# Designing a nanobody against a FeoA-like domain

The surface this nanobody covers combines β-strands with neighbouring helices and carries a mix of hydrophobic, polar and charged side chains. It belongs to the target, a bacterial ferrous iron transporter FeoA-like domain-containing protein.

Target sequence: MFGFFRKTKTKQCDRNSLFGAEINKAYTIKSIDDGDKEMVHFLNTLGCYAGESITVVSVLSDTFVISIKDARYSIDSDLAKTVLLN

Starting nanobody: QVQLVESGGGLVQAGGSLRLSCAASGRTLSFLLMGWYRQAPGKQRELVAAILKDGSTNYGDFVKGRFTISRGNAKNTVYLQMNSLSVEDTAVYYCAASRAGPLDVSYLPEDMWMYWGQGTQVTVSS

Predicted starting complex, target first:
Amino acid sequence: MFGFFRKTKTKQCDRNSLFGAEINKAYTIKSIDDGDKEMVHFLNTLGCYAGESITVVSVLSDTFVISIKDARYSIDSDLAKTVLLN
Amino acid sequence: QVQLVESGGGLVQAGGSLRLSCAASGRTLSFLLMGWYRQAPGKQRELVAAILKDGSTNYGDFVKGRFTISRGNAKNTVYLQMNSLSVEDTAVYYCAASRAGPLDVSYLPEDMWMYWGQGTQVTVSS
Repeated sequence: MFGFFRKTKTKQCDRNSLFGAEINKAYTIKSIDDGDKEMVHFLNTLGCYAGESITVVSVLSDTFVISIKDARYSIDSDLAKTVLLN
Repeated sequence: QVQLVESGGGLVQAGGSLRLSCAASGRTLSFLLMGWYRQAPGKQRELVAAILKDGSTNYGDFVKGRFTISRGNAKNTVYLQMNSLSVEDTAVYYCAASRAGPLDVSYLPEDMWMYWGQGTQVTVSS
């Protein structure tokens, strides 16, 4: 991403969001932080809302494969950044 | 916000061809899913073609190899090449897109699509 900074403090641009989540680890969604009501509504229709469990299954380039309620979807990194985790 | 703009529609003789184009206005946005729907008067809107970022495609059964969906070199641009058109293809054609996608393009629930264009009329005369 710059490369890559991997883990240490160099990930300071990450809020605690799905973008920075560990692969194959289940998290609980805290909130969706997005000023665009249509984007929030869209995520809600996939089951992305506070209290629900979510897992990142894989990441390739800018594409995140996520699992919600045993269904899998792909989203881009910008959407992943809006899903905040506990 | 994001606005999808279709072009290339119009009047064409049966047996002819048209190429529809759709591009997103504004900034650089990455759509994982882009596609085309159509709606003829008195009919329900139906999938014509869909394409995922990985290049996989799905077509409505009525297409029968006559239409081809493709992504353009410019980001967030999609085309529909329509060959061997018949009167039954007369409809308003809508571009659609999403920043999310299914793992398998054969499963496309209606609420997967975040954005819809205004539509472009295609009229096939006999």

All structures and binding effects here are computed, not measured. Numbering is sequential along each chain rather than by an antibody scheme.

At the start, the binder's CDR3 loop makes most of the contacts, including a salt bridge from R99 to target D76, while L32 in CDR1 rests on a target strand. Each mutant is made from the parent, the best nanobody so far, and compared with it. Target residues are always marked as such.

## 1. S98→L/G101→M

Problem: Is the CDR3 mutant S98→L/G101→M predicted to strengthen or weaken binding?

Solution: Neither; predicted binding stays about the same, and the parent stands. L98 loses serine's faint contact with target F42. M101 keeps glycine's backbone-to-backbone hydrogen bond with target S74 and packs against that residue, while P102 and L103 gain contacts along the strand. The substitutions may offset each other or both matter little.

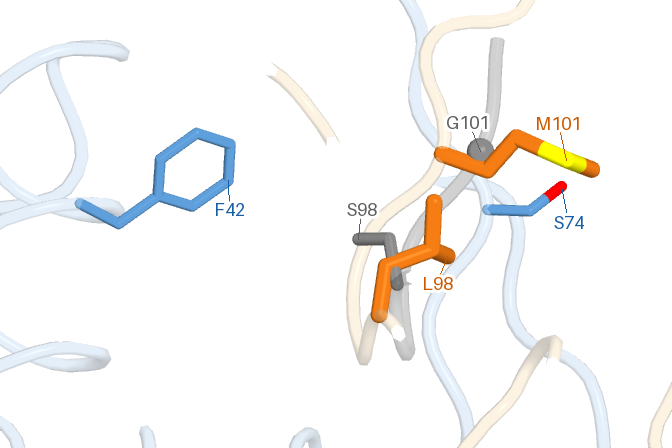
S98→L/G101→M near target F42 and S74, with old side chains gray, new ones orange and target residues blue. Dashes in these pictures mark polar contacts in a single prediction; the text counts only contacts that most of the models share.

## 2. G101→N

Problem: G101→N: keep or toss, binding-wise?

Solution: Keep; predicted binding improves, making this the parent. The backbone pairing with target S74 persists. A100 now meets target I75, P102 meets target Y73, and L103 forms a backbone hydrogen bond with target R72. Asparagine is less flexible than glycine and may settle the loop along the strand.

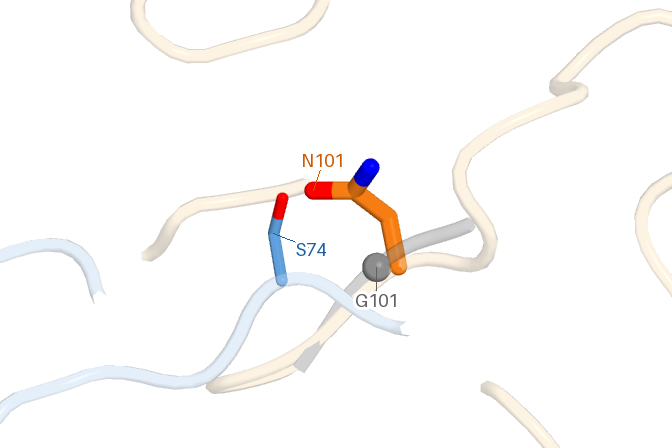
G101→N beside target S74.

## 3. D111→K/Y115→L

Problem: If the parent acquires D111→K/Y115→L in CDR3, which way does binding move?

Solution: Sharply downward, most likely. Like aspartate, K111 only grazes the target, and L115 loses tyrosine's light touch on target E38. Elsewhere, R99 loses the backbone bond and packing it has with target D76 in the parent, plus a salt bridge to target D78. Either substitution could be responsible.

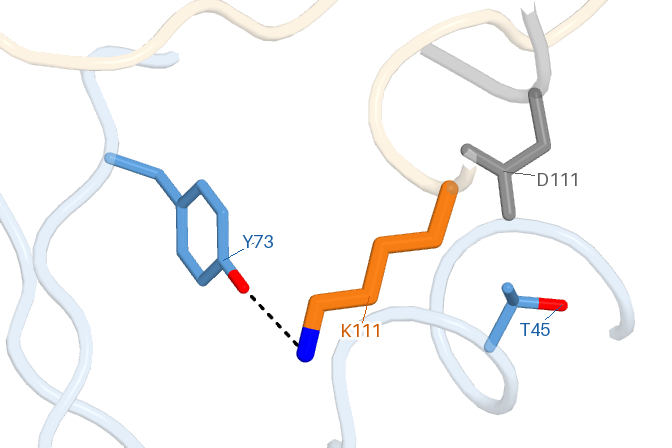
D111→K with target T45 and Y73.

## 4. S98→T

Problem: How would you characterise the impact of S98→T on the bound state?

Solution: The bound state is predicted to be greatly destabilised. S98 only brushes target F42, yet the mutant cannot be placed reliably on the target. Threonine's extra methyl may disturb the base of CDR3, but the contacts do not explain the loss.

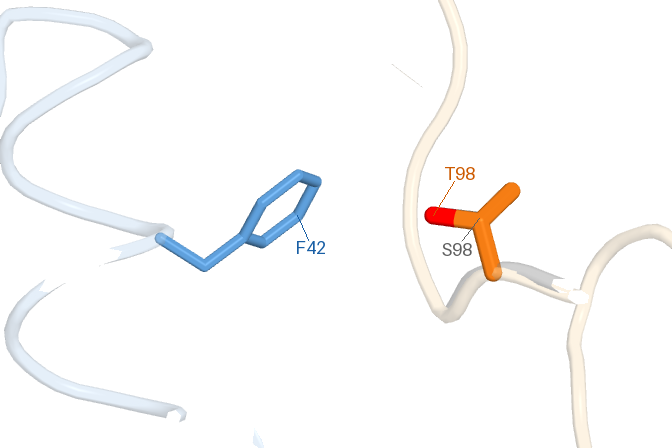
S98→T near target F42.

## 5. M114→W

Problem: Is M114→W, in CDR3, predicted to strengthen or weaken binding?

Solution: Predicted to weaken it severely. Methionine lies against target F42 on a helix, whereas tryptophan yields no dependable binding arrangement. Its rigid rings probably cannot fit where a flexible chain does.

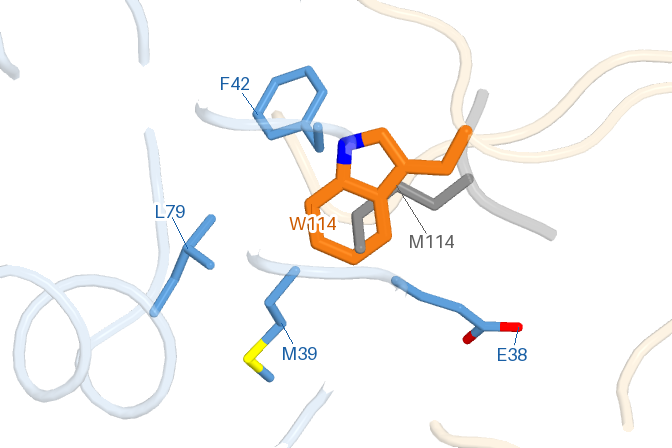
M114→W among target E38, M39, F42 and L79.

## 6. L29→I/R99→F

Problem: L29→I/R99→F: keep or toss?

Solution: Toss; predicted binding is far worse, and the mutant's placement is uncertain. In the parent, L29 of CDR1 touches target D78, and R99 forms salt bridges with target D76 and D78. Removing a positive charge from this acidic patch is a plausible cause, though L29→I may contribute.

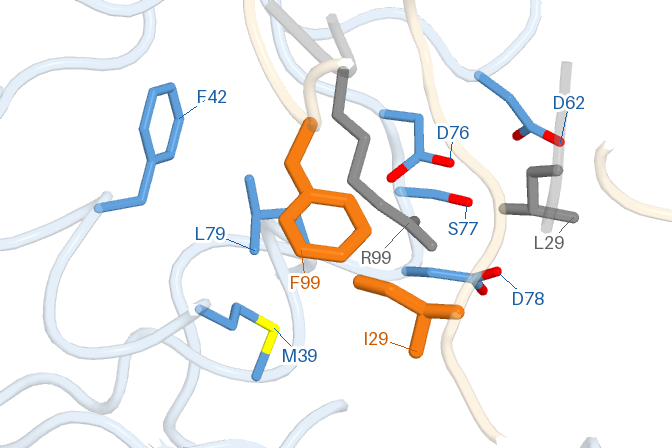
L29→I/R99→F with target residues including M39, D76, D78 and L79.

## 7. L32→R

Problem: Suppose the parent acquires L32→R. Where does binding go?

Solution: Downward, most likely. Leucine packs against target T63, S74, I75 and D76. Arginine adds a hydrogen bond to target T63 but leaves target D76, and R99 loses contacts with target D76 and D78. A long, charged side chain may crowd R99 at the acidic patch.

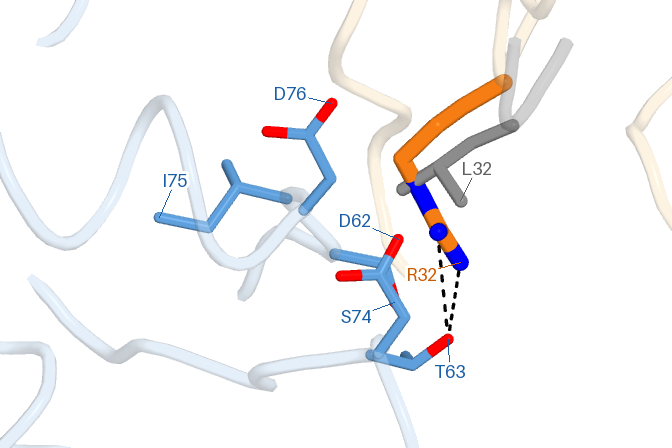
L32→R with target D62, T63, S74, I75 and D76.

## 8. Y115→V

Problem: What does Y115→V do to the bound state?

Solution: It is strongly destabilised in the prediction, with no trustworthy bound geometry. Y115 hardly reaches target E38, so direct contact explains little. Tyrosine may instead support the shape of CDR3.

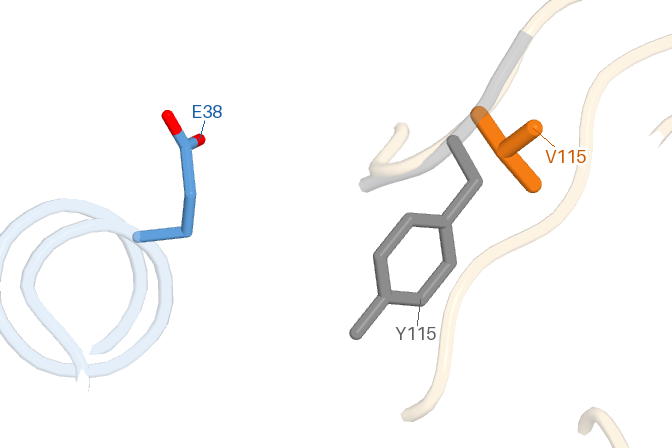
Y115→V near target E38.

## 9. D111→G/Y115→F

Problem: Is D111→G/Y115→F expected to strengthen or weaken binding?

Solution: Expected to weaken it greatly, leaving no reliable model of the complex. D111 only skims target F42 and T45, as Y115 does target E38. Glycine's flexibility or the missing tyrosine hydroxyl could unsettle the loop, but the pair cannot tell us which.

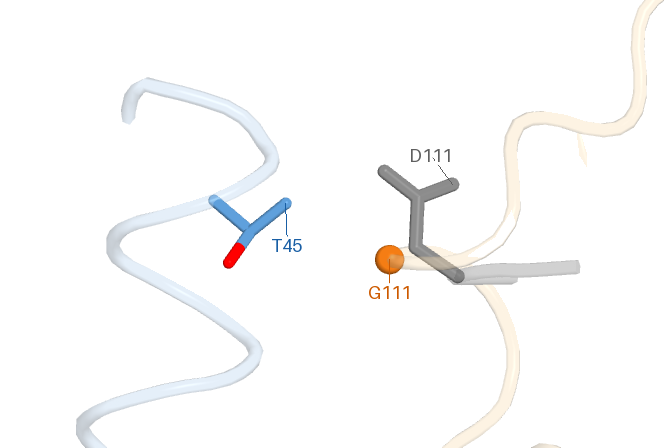
D111→G near target T45.

## 10. L29→F

Problem: For binding, is L29→F one to keep or toss?

Solution: Toss; modelled binding worsens. Phenylalanine gives up leucine's contact with target D78. Although R27 gains a salt bridge there, L32 slips off target S74 and I75, and R99 loses its backbone bond to target D76. The larger ring seems to rearrange CDR1.

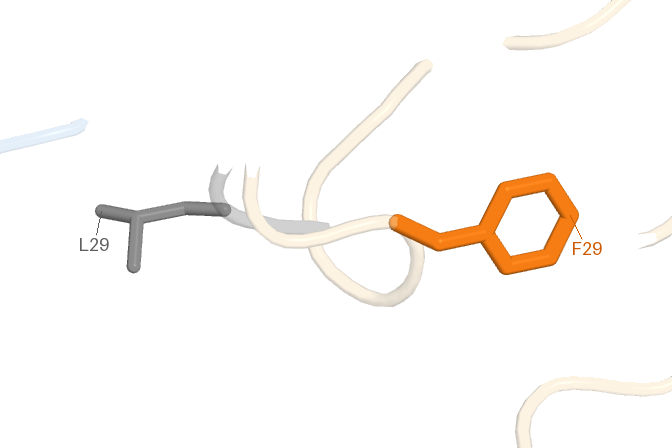
L29→F, with the old binder laid onto the new pose and no target residue close enough to draw.

## 11. K53→R/N101→P

Problem: If the parent takes on K53→R/N101→P, which direction does binding move?

Solution: Downward, by prediction. In CDR2, R53 loses lysine's salt bridge with target D62. P101 keeps the backbone bond to target S74, but R99 loses its hold on target D76. New Y115 contacts with target D36 and E38 apparently fail to compensate, and neither substitution can be blamed alone.

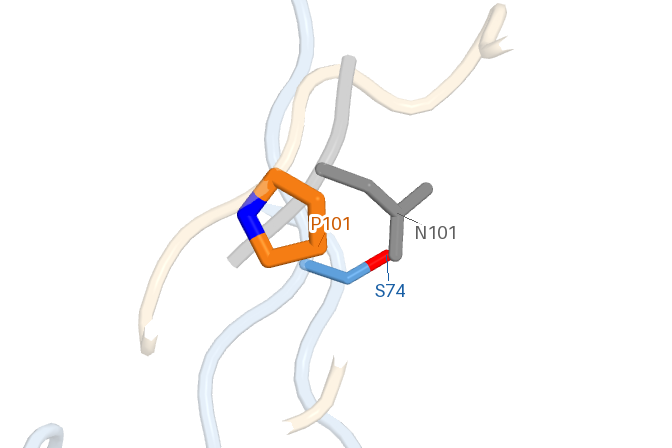
N101→P beside target S74.

## 12. L32→Y

Problem: How would you describe the effect of L32→Y on the bound state?

Solution: The modelled bound state is heavily destabilised. Tyrosine keeps none of leucine's steady strand contacts, and R99 loses contacts with target D76 and D78. Together with L32→R, this suggests that the site suits a medium-sized aliphatic side chain.

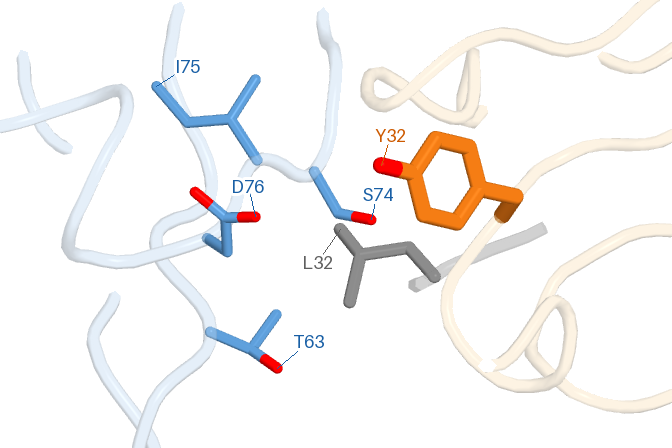
L32→Y with target T63, S74, I75 and D76.

## 13. A100→W

Problem: Is the CDR3 mutant A100→W predicted to bind more strongly or more weakly?

Solution: Far more weakly, according to the prediction, which finds no convincing placement. Alanine's methyl tucks between target F42 and I75, where helix meets strand, and there is probably no room for tryptophan.

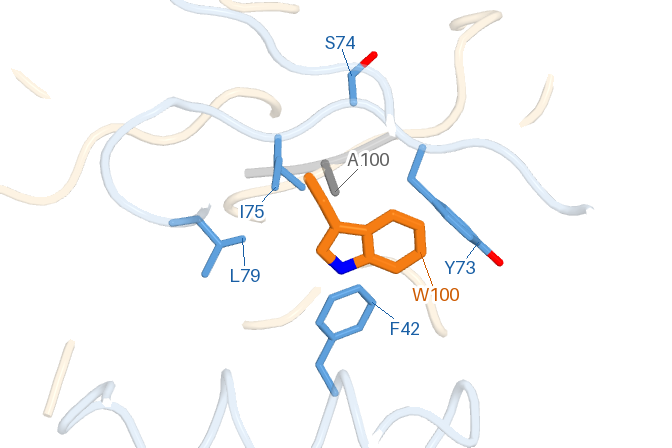
A100→W among target F42, Y73, S74, I75 and L79.

## 14. N101→S/L103→V

Problem: N101→S/L103→V in CDR3: keep or toss, binding-wise?

Solution: Keep; computed binding improves, and both substitutions enter the parent. S101 preserves the backbone bond with target S74. V103 packs against target R72 and Y73, giving up leucine's contact with target V65 and backbone bond to target R72. Elsewhere, L29 reaches target D76. Smaller side chains may seat the loop better, but the contacts give no clear explanation or way to divide the credit.

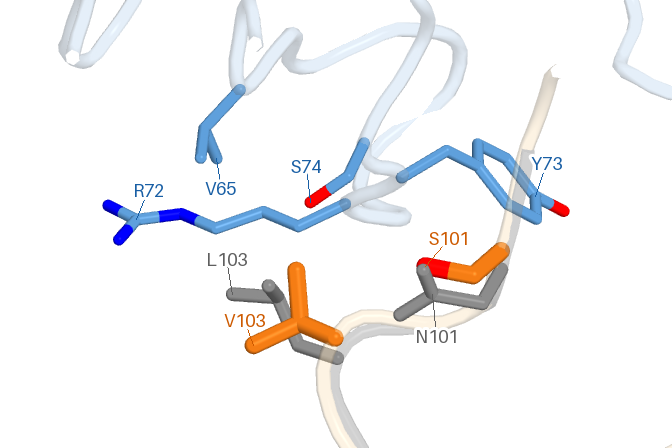
N101→S/L103→V with target V65, R72, Y73 and S74.

## 15. L29→I/Y115→R

Problem: Imagine the parent acquires L29→I/Y115→R. Which way does binding move?

Solution: Downward, most likely. R115 forms a salt bridge with target E38, where this parent's tyrosine makes no lasting contact. However, I29 loses leucine's contacts with target D76 and D78, L32 leaves target S74 and I75, and R99 loses its backbone bond to target D76. These central losses appear to outweigh the gain at the rim.

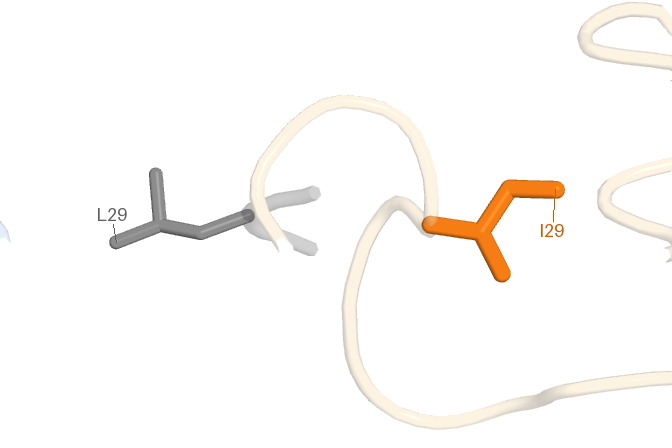
L29→I, with the old binder overlaid on the new pose and no target residue near enough to show.

## 16. S101→L/P102→M

Problem: What is the impact of S101→L/P102→M on the bound state?

Solution: It is predicted to be greatly destabilised. L101 keeps the backbone bond with target S74 and adds packing, and M102 rests on target Y73, which proline only grazes. Yet R27 and L29 lose contacts with target D76, and R99 leaves target L79. Added bulk or the loss of proline's rigidity may shift the binder.

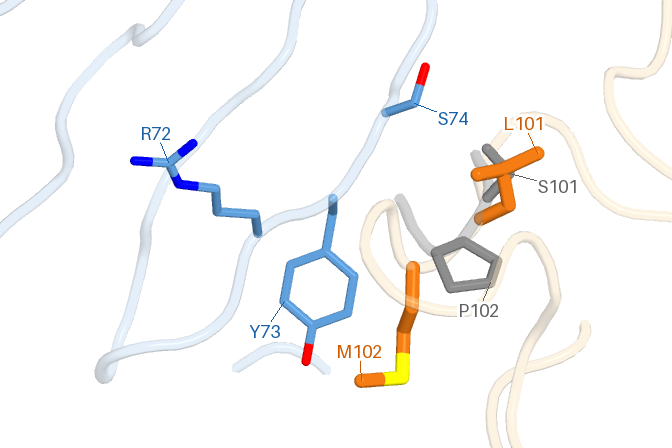
S101→L/P102→M along target R72, Y73 and S74.

## 17. R99→K

Problem: Is R99→K predicted to strengthen or weaken binding?

Solution: Predicted to strengthen it, so K99 is carried forward. Lysine retains arginine's salt bridges to target D76 and D78, its backbone bond and its packing. Y115 gains contact with target E38, while L29 leaves target D76 and M112 leaves target L46. The smaller charged group may fit better, though its unchanged contacts do not show why.

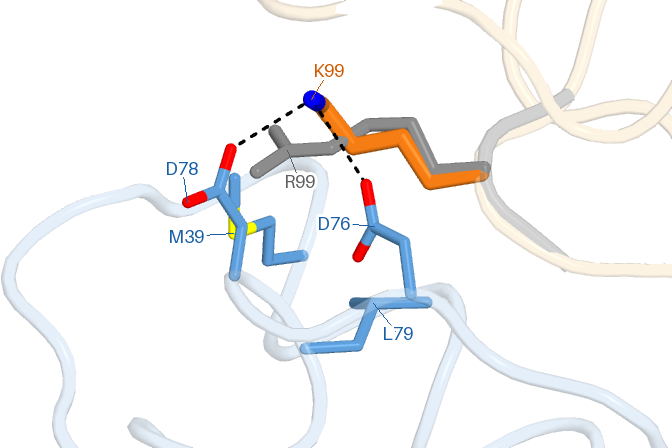
R99→K with target M39, D76, D78 and L79.

## The resulting design

The best design is mutant 17, which carries R99→K/G101→S/L103→V relative to the start. Its predicted binding is far better than the starting nanobody's, and its interface is modelled with confidence.

Final nanobody: QVQLVESGGGLVQAGGSLRLSCAASGRTLSFLLMGWYRQAPGKQRELVAAILKDGSTNYGDFVKGRFTISRGNAKNTVYLQMNSLSVEDTAVYYCAASKASPVDVSYLPEDMWMYWGQGTQVTVSS

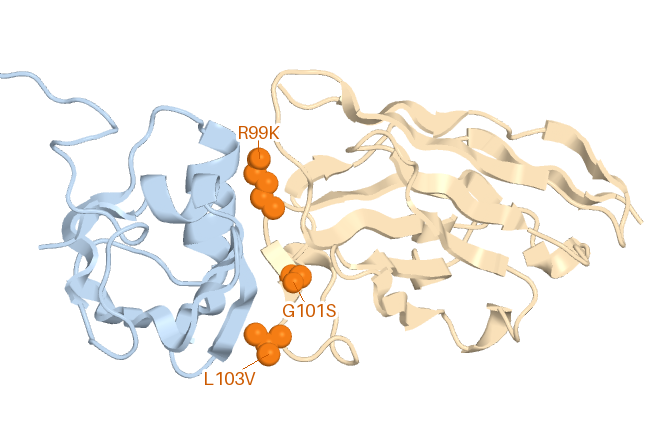
The final complex, with the target pale blue, the binder pale orange and side chains that differ from the start as orange spheres.

## What this target wants

The predictions favour a positive side chain at binder position 99, lysine over arginine, facing target D76 and D78. Along the strand, they favour leucine at 32 and a small polar residue at 101, whose backbone pairs with target S74. Serine there does best, tested together with valine at 103. Around target F42, they favour tiny A100 and flexible M114, with M112 also packing there.

They disfavour large aromatics at binder positions 29, 32, 100 and 114, and arginine at 32. They also favour leaving S98 and Y115 alone, despite their modest contacts. Extra contacts are no guarantee of improvement: mutants that add a salt bridge or packing while loosening position 99's hold on the target are predicted to bind worse.